# Mutating a minibinder against a DUF1877 protein

The target is a DUF1877 domain-containing protein from Planctomycetota, and the sequence used may represent just one domain. Its binding site combines hydrophobic side chains with acidic helix and loop surfaces.

Target sequence: MGILSDFFIADPTRAPNYAGGDAFDAADQCQLKSITPLQAAQFLAVLRGREYDVDLLGEFQLITPEDAEEWTTTVPQDMLEGLARIGDVEITDIAAQFAQATAEELGWSPDDFAPIVADLSTLARRAAETGKEMYLWNSL

Starting binder, 69 residues: MRRFLRRILRIFRKVLDYADGNRNAARLIRAILDRIKKALLREAEEEARHDPEDEDEDDDPDDIFDRRR

Folding the sequences together gives this model.
Amino acid sequence: MGILSDFFIADPTRAPNYAGGDAFDAADQCQLKSITPLQAAQFLAVLRGREYDVDLLGEFQLITPEDAEEWTTTVPQDMLEGLARIGDVEITDIAAQFAQATAEELGWSPDDFAPIVADLSTLARRAAETGKEMYLWNSL
Amino acid sequence: MRRFLRRILRIFRKVLDYADGNRNAARLIRAILDRIKKALLREAEEEARHDPEDEDEDDDPDDIFDRRR
Repeated sequence: MGILSDFFIADPTRAPNYAGGDAFDAADQCQLKSITPLQAAQFLAVLRGREYDVDLLGEFQLITPEDAEEWTTTVPQDMLEGLARIGDVEITDIAAQFAQATAEELGWSPDDFAPIVADLSTLARRAAETGKEMYLWNSL
Repeated sequence: MRRFLRRILRIFRKVLDYADGNRNAARLIRAILDRIKKALLREAEEEARHDPEDEDEDDDPDDIFDRRR
């Protein structure tokens, strides 16, 4: 059991109302588990081709007020752009790098990550095509 | 769930030590830590009401590994 973790795309005015996404288009969300901004920042480091630095966490901005067990952050625009640029030939290598970056926390295999990378890339391309931004929602 | 939350809590505490000088990162980390601490406390209170106390840390953070598959 992990923390519910939805990457989703939306207009900024709608994003704080995500709350699990029932009123949001299924194509505008990628529902995962155990991906907090800590893991997402590690993905960003991979996409930038740089070592992880805690400063990357500061690029994910909290947009929801204090709730007991839910929160939403922004996903940095260059992370969205990096995800959108992932081509089919890159998926296996990027999945391996995501797995390695989060191995201490998750221990998932590159095979586990390959469909996640593909789904996030598809979501990011859809954001670019529809003029939406990307967000990360977590619920305990 | 306790094992994963405790592991994430421990990692965020360590990362907070390195967030010196980055106020946005520190603020996010503290907000997440606060929510995780509250969730762990709520779980512990619920367990005390339903079962004999089991506060023995049987969720070793180094062992939260295997429910992902």

The binder has two helices and a long, highly charged tail. Initially, its first helix lies along target I3, L38, V54 and E105, while its second crosses target P37, L57 and W71. All structures and binding outcomes here are computational estimates, and none has been measured. Each mutant is compared with its parent, the best design up to that point.

## R7Y and I32G

Predicted affinity following R7Y and I32G is lower. In the parent, binder R7 only grazes target E104 and E105, whereas I32 rests against target P37 and W71. Glycine removes that hydrophobic side chain and tends to destabilize helices, making it the likelier cause, but the mutant cannot be placed reliably on the target.

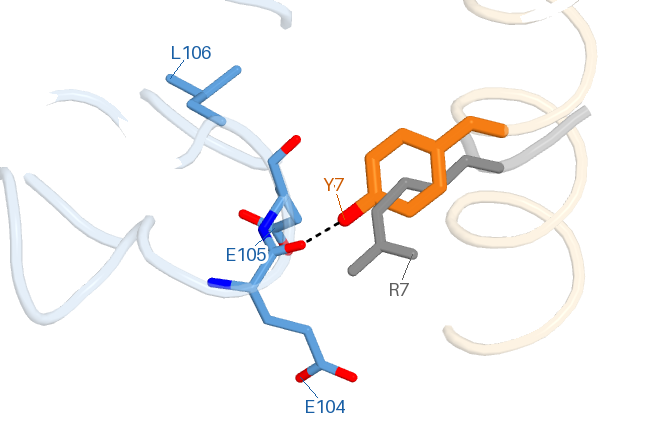
R7Y near target E104, E105 and L106, with the old side chain gray, the new one orange and target residues blue. Dashes in these pictures mark polar contacts in a single prediction; the text counts only contacts that most of the models share.

## I11M and L28F

Relative to the parent, I11M and L28F weaken the modelled association. Binder I11 originally meets target L38 and E105, and L28 sits among target P37, L57 and F60. Both replacements remain hydrophobic, so shape may be the difficulty, although the mutant's position is too uncertain to tell.

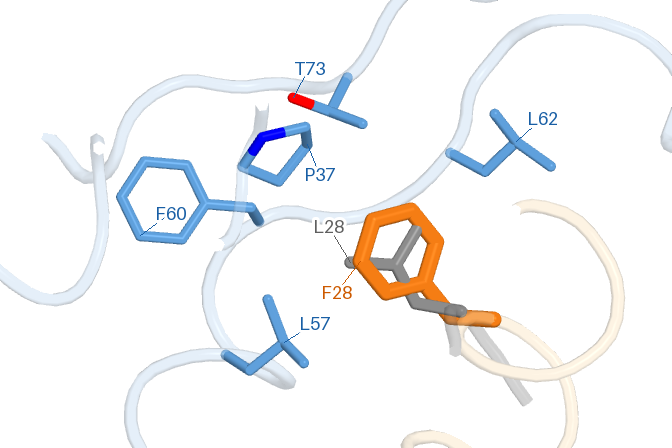
L28F among target P37, L57, F60, L62 and T73.

## I8M and A31V

Were the binder to take on I8M and A31V, predicted binding would improve greatly. Binder position 8, previously without a consistent contact, now brushes target T36, L38 and Q39. In the second helix, A31 only skimmed target L62, while the larger valine presses against target E66.

Binder N24 also gains hydrogen bonds to the backbone of target G58 and F60, though a few packing contacts elsewhere disappear. The added nonpolar surface may seat the helices better, but neither mutation is tested alone. Both are carried forward.

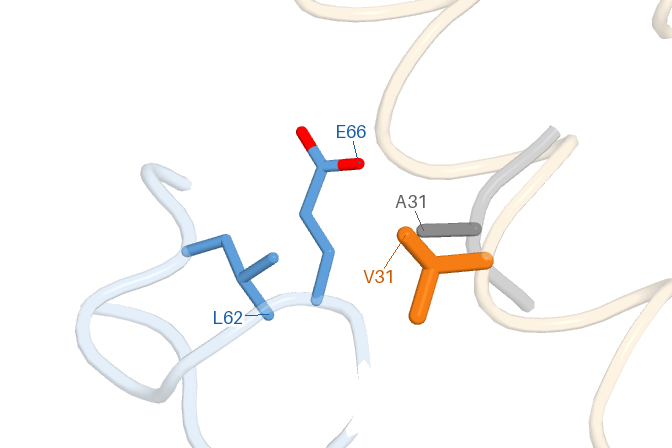
A31V beside target L62 and E66.

## N22L, R27E, L28P and R35N

Computed affinity after N22L, R27E, L28P and R35N is far lower, and no dependable complex emerges. In the parent, N22 hydrogen-bonds to target D55, R27 forms a salt bridge with target E66, and R35 bonds to the backbone of the target's E66–E69 loop. The mutations remove a polar group, reverse a charge and shorten a hydrogen-bond donor. Proline probably also distorts the helix where L28 met target P37 and T73.

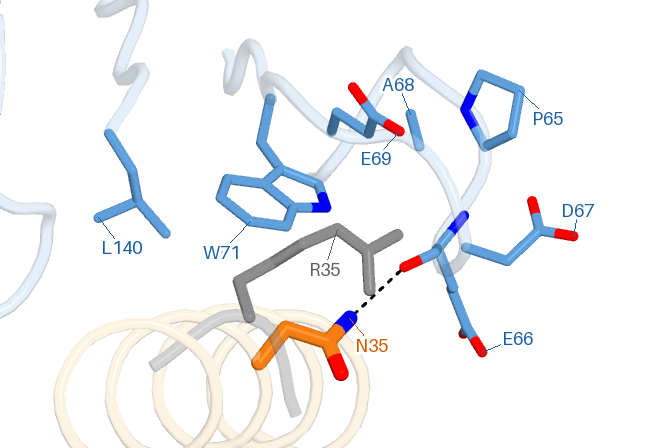
R35N by the target's P65–E69 loop, W71 and L140.

## N22Y and N24I

N22Y and N24I greatly weaken the predicted association, leaving the binder's placement unresolved. The parent's asparagines, at the turn into the second helix, hydrogen-bond to target D55 and the backbone of target G58 and F60. Isoleucine has no side-chain donor and tyrosine holds its hydroxyl much farther out, suggesting that this patch suits compact polar groups.

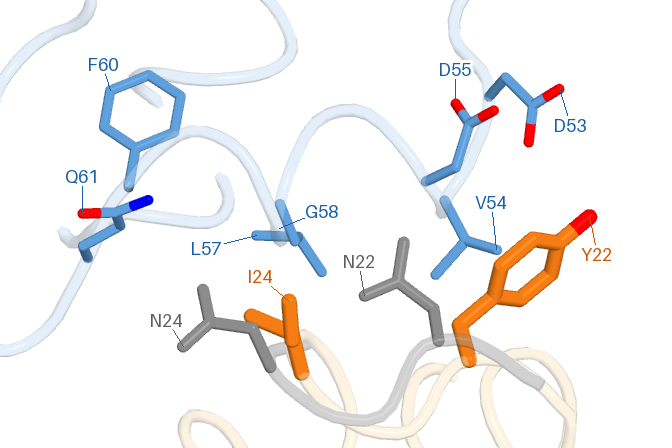
N22Y and N24I near target D55, G58 and F60.

## A19G and A39V

With A19G and A39V, a large loss of binding would be expected. Binder position 19 gives up a marginal contact with target V54, and V39 meets target L140 as alanine did. Binder N24, however, loses its bonds to the target backbone. Both mutations replace alanine with a poorer helix former and might shift the helices, but the local contacts do not explain so large an effect.

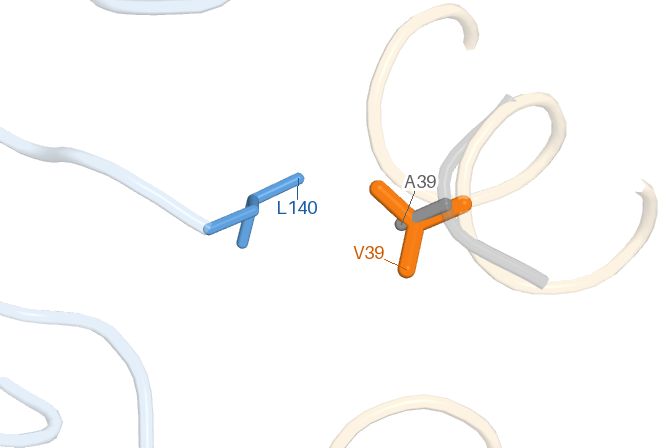
A39V next to target L140.

## F4L and N24H

Predicted affinity falls with F4L and N24H. Binder F4 spans target I3, S34 and L106, whereas the smaller leucine reaches only target G2 and I3. H24 stays against target G58 but lacks asparagine's hydrogen bonds to the target backbone. Either loss could outweigh the new packing by binder L5, M8 and V31.

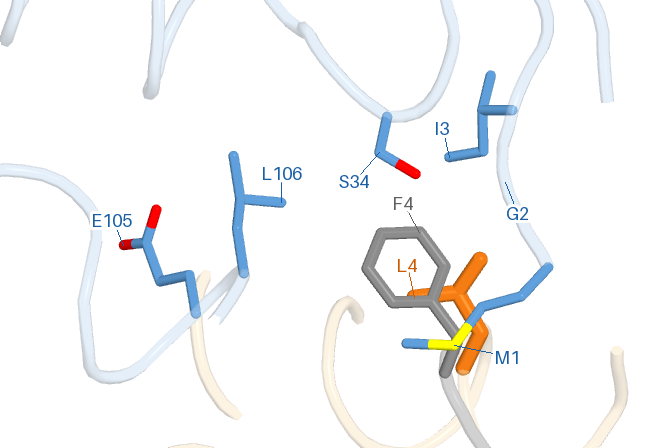
F4L among target G2, I3, S34 and L106.

## F12L, Y18F, A19L and V31M

Against the parent, F12L, Y18F, A19L and V31M weaken the computed association. Binder positions 12 and 18 keep their contacts with target L38 and V54, respectively. L19 fits more closely against target V54, and M31 extends beyond target E66 to L62 and W71. Meanwhile, binder N22 loses its hydrogen bond to target D55, and A39 leaves target L140. Extra bulk may therefore come at the expense of fit elsewhere.

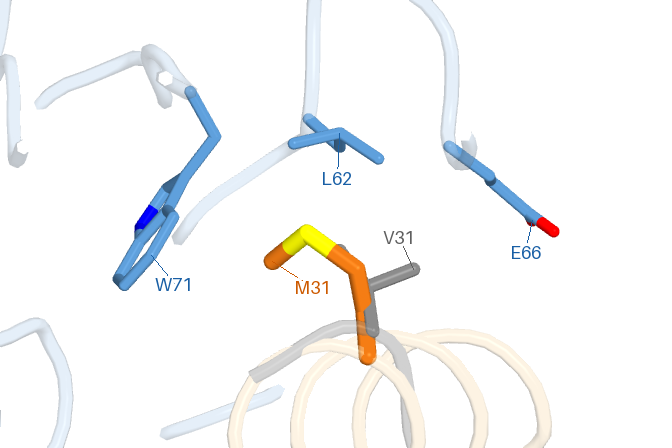
V31M with target L62, E66 and W71.

## I32K and R35A

Adopting I32K and R35A would sharply reduce predicted binding. Lysine puts a charge where binder I32 lay against nonpolar target P37 and W71. Alanine cannot supply R35's hydrogen bonds to the neighbouring target loop. Both are plausible causes, and the model gives no trustworthy arrangement that could distinguish them.

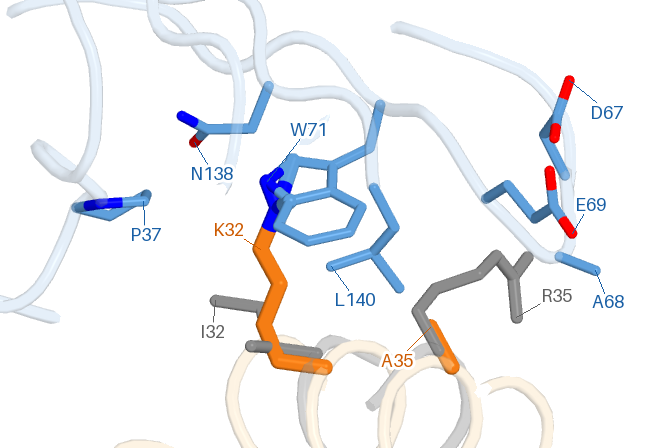
I32K and R35A near target P37, D67, A68, E69 and W71.

## K14R and R35K

Modelled affinity following K14R and R35K is essentially unchanged. R14 forms a salt bridge with target E104, where lysine had no regular partner. K35 keeps hydrogen bonds to the backbone of target E66 and A68 and still lies against target W71, but loses target D67 and E69. A long, positive donor appears sufficient here, though the two mutations could offset each other. The parent is retained.

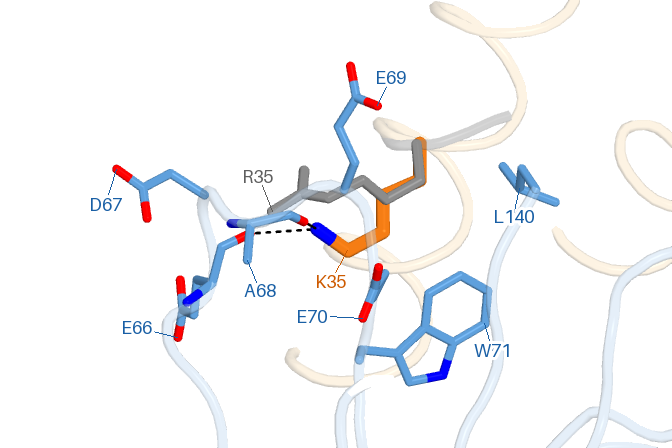
R35K along the target's E66–E70 loop and W71.

## R27T and R35Y

R27T and R35Y markedly weaken the predicted association, and the binding geometry becomes uncertain. Both remove positive charge facing the target's acidic loop. Threonine cannot replace binder R27's salt bridge with target E66, and a rigid tyrosine is unlikely to reproduce R35's bonds to the loop backbone.

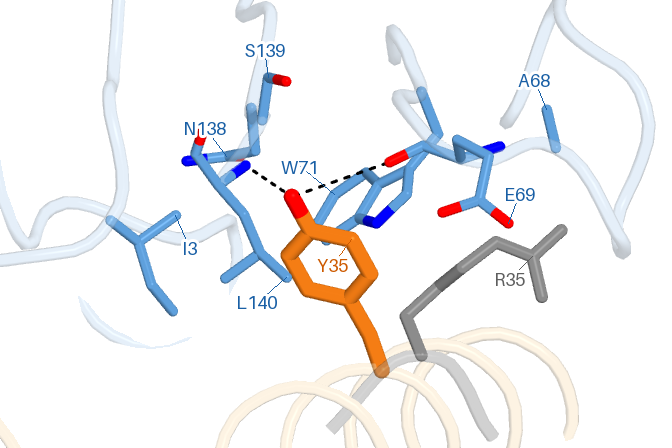
R35Y near target A68, E69, W71 and L140.

## V15Q and P61A

Were the binder to acquire V15Q and P61A, its computed binding would improve. Binder V15 touches only target V54. Glutamine keeps that contact and also reaches target Y52, lying against it and forming a hydrogen bond. Binder R27 gains contact with target L62 as well. Tail position 61 has no persistent partner before or after, so Q15 is the likelier contributor, although it is not isolated. Both mutations enter the parent.

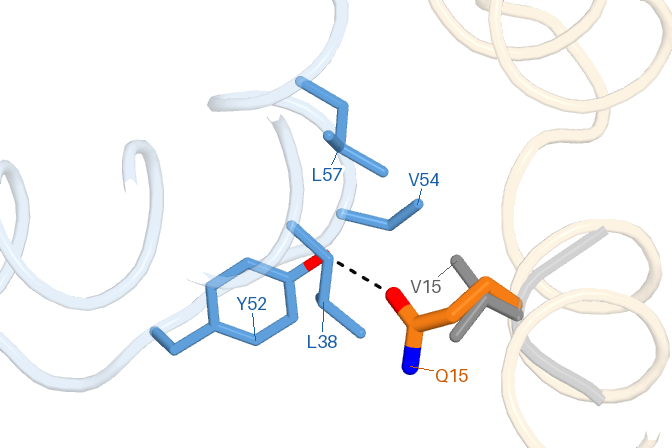
V15Q among target L38, Y52, V54 and L57.

## I11A, K38R, D66N and R68V

Predicted affinity after I11A, K38R, D66N and R68V is higher. Binder A11 still meets target E105 despite its smaller size. R38 forms a salt bridge with target E69, which lysine did not.

In the binder's tail, N66 and V68 make light new contacts around target K33. Between them, binder R67 gains a backbone-to-backbone hydrogen bond with target K33 and rests against target W108. Valine favors extended backbones and may help the tail lie along this strand, but the gain belongs to the set as a whole. All four mutations are kept.

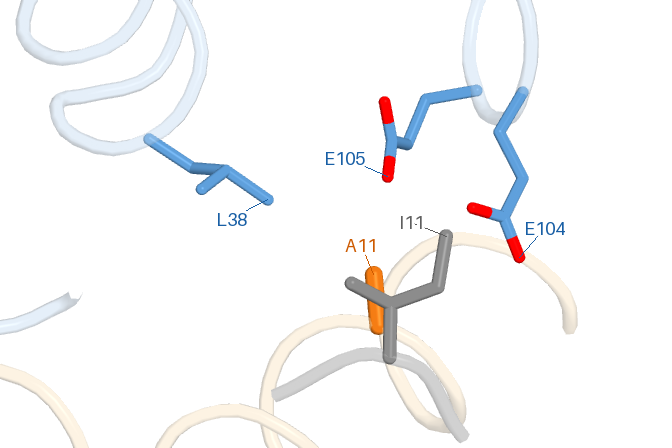
I11A near target L38, E104 and E105.

## R2Y, R27H, I29K and I64A

Relative to the new parent, R2Y, R27H, I29K and I64A greatly weaken the modelled association, with no well-defined complex. Binder R2 and I64 had little or no contact with the target, so suspicion falls on the other two. Histidine is shorter than R27 and mostly neutral, a poor salt-bridge partner for target E66. Lysine introduces charge where I29 covered target L57.

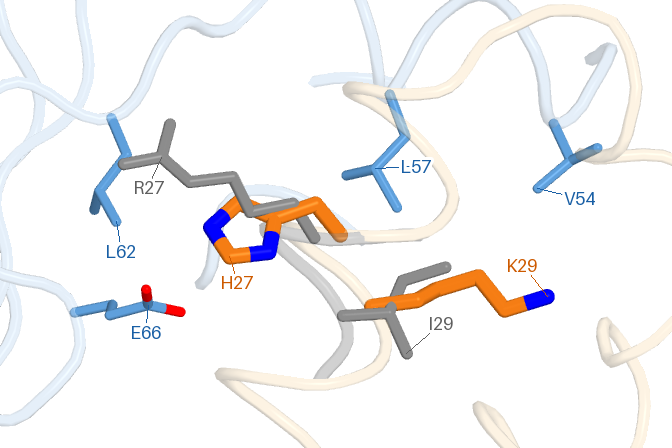
R27H and I29K near target V54, L57, L62 and E66.

## R2I, K14S, I32K and R69H

Introducing R2I, K14S, I32K and R69H would bring a large predicted loss of binding and an unreliable placement. In this parent, binder R69 lies against target L4, Q31, K33 and W137. It also forms a salt bridge with target D6 and hydrogen-bonds to the backbone of target G20 and Q31. Histidine probably lacks the reach and charge to replace it. However, serine removes binder K14's present salt bridge with target E104, and I32K again charges a hydrophobic contact, so the cause remains open.

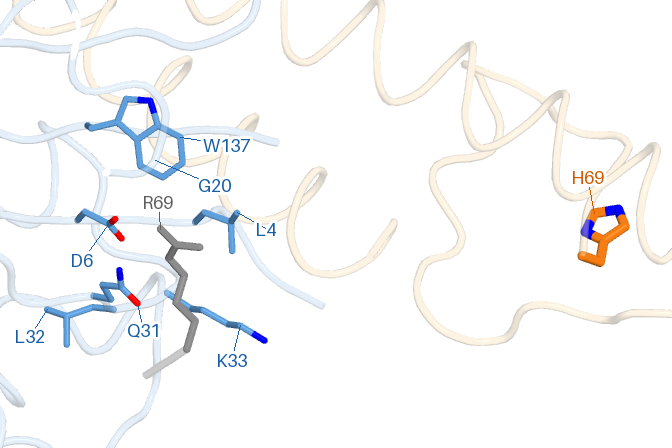
R69H, with the mutant overlaid on the parent's pose, among target L4, D6, G20, Q31, K33 and W137.

## R35K and I36L

Computed affinity with R35K and I36L stays about the same. Binder K35 again holds target W71 and the backbone of target E66 and A68. L36 remains peripheral, skimming target I3 as well as L140. This second result supports lysine as a workable substitute at position 35, but the parent stands.

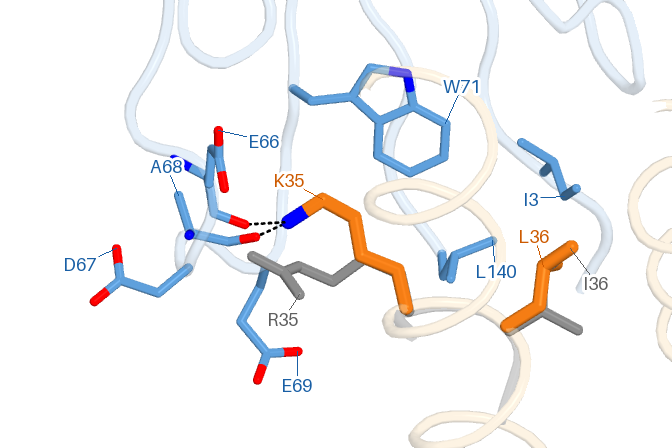
R35K and I36L near target I3, E66, A68, W71 and L140.

## R2V, K14L, L28R and R67Q

R2V, K14L, L28R and R67Q severely weaken the predicted association, and the model finds no convincing fit. Arginine brings a long, charged group to the largely nonpolar site of binder L28, among target P37, L57 and T73. The mutations at binder positions 14 and 67 also remove the charges paired with target E104 and D112. L28R is a plausible culprit, but its share cannot be separated.

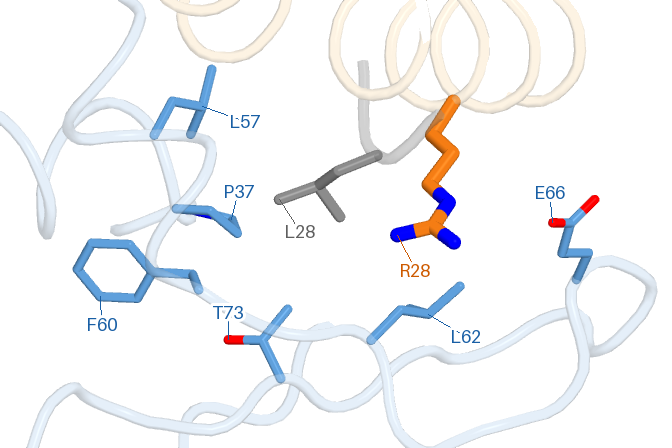
L28R, with the mutant overlaid on the parent's pose, among target P37, L57, F60 and T73.

## D20P and R67I

Taking on D20P and R67I would leave expected binding about the same. Binder P20 gains contact with target V54, and the backbone of binder G21 and N22 now bonds to target D55 in place of the N22 side chain. I67 gives up the salt bridge with target D112, but keeps the backbone bond to target K33, still meets W108 and D112, and adds I116. That salt bridge thus seems replaceable, at least alongside D20P. Neither mutation is carried forward.

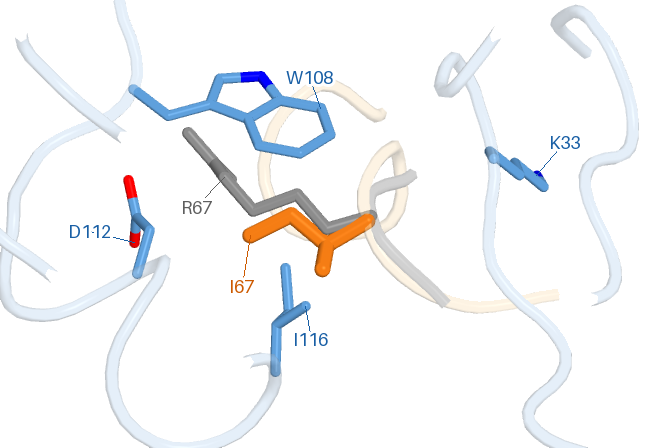
R67I with target K33, W108, D112 and I116.

## A11G, Q15D, I36V and R67V

Predicted affinity following A11G, Q15D, I36V and R67V is far lower. Binder G11 retains only a faint contact with target E105 and may loosen the helix. D15 still hydrogen-bonds to target Y52 and trades target L38 for V54, but adds negative charge near an acidic surface. V36 remains peripheral.

Binder V67, unlike isoleucine, makes no lasting contact, and binder R69 loses its bond to the backbone of target G20. A looser tail may therefore contribute to the loss.

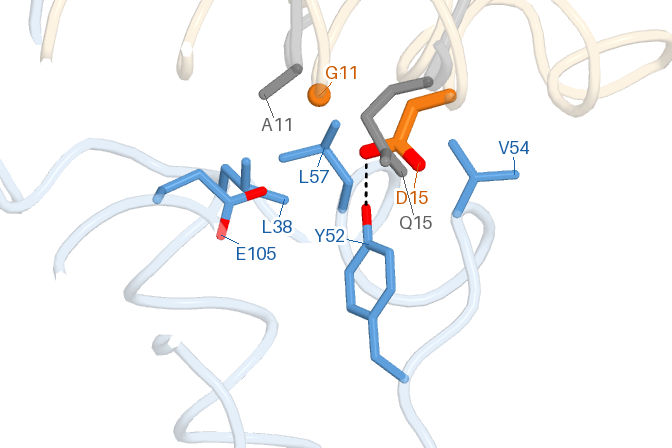
A11G and Q15D near target L38, Y52, V54 and E105.

## The resulting design and the target's preferences

The best design carries I8M, I11A, V15Q, A31V, K38R, P61A, D66N and R68V. Its interface is modelled with confidence, and its predicted binding is far better than that of the starting binder.

Final sequence: MRRFLRRMLRAFRKQLDYADGNRNAARLIRVILDRIKRALLREAEEEARHDPEDEDEDDDADDIFNRVR

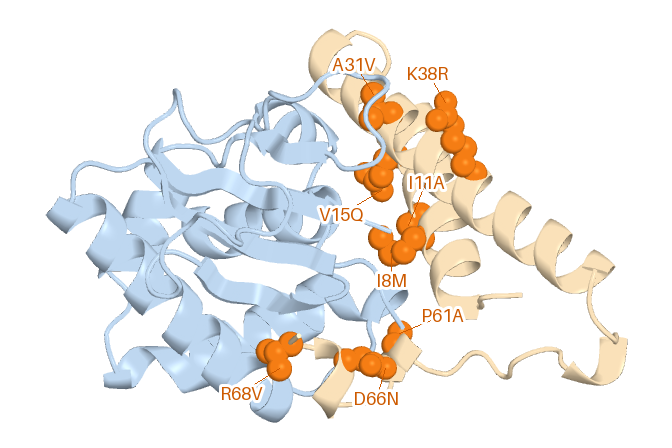
The final complex, with the target pale blue, the binder pale orange and side chains that differ from the start as orange spheres.

Because every mutant combines mutations, preferences at single positions are inferences. The predictions favor aliphatic side chains at binder positions 28, 29 and 32, covering target P37, L57 and W71, with valine at 31. Around this core, they favor positive side chains facing the target's acidic loop: arginine at binder positions 27 and 38, and arginine or lysine at 35. At the binder's turn, compact N22 and N24 suit target D55 and the backbone of target G58 and F60.

On the binder's first helix, the favored designs have F4, M8 and F12 for nonpolar contact, a small A11, a positive residue at 14 for target E104, and a neutral Q15 reaching target Y52. In the tail, they pair the backbone with target Q31 and K33, place arginine or isoleucine at binder position 67 against target W108, and keep binder R69 by target D6 and W137.

The predictions argue against charge in the hydrophobic core, glycine or proline within the helices, bulky replacements for the turn's asparagines, and loss of positive charge opposite the target's E66–E69 loop.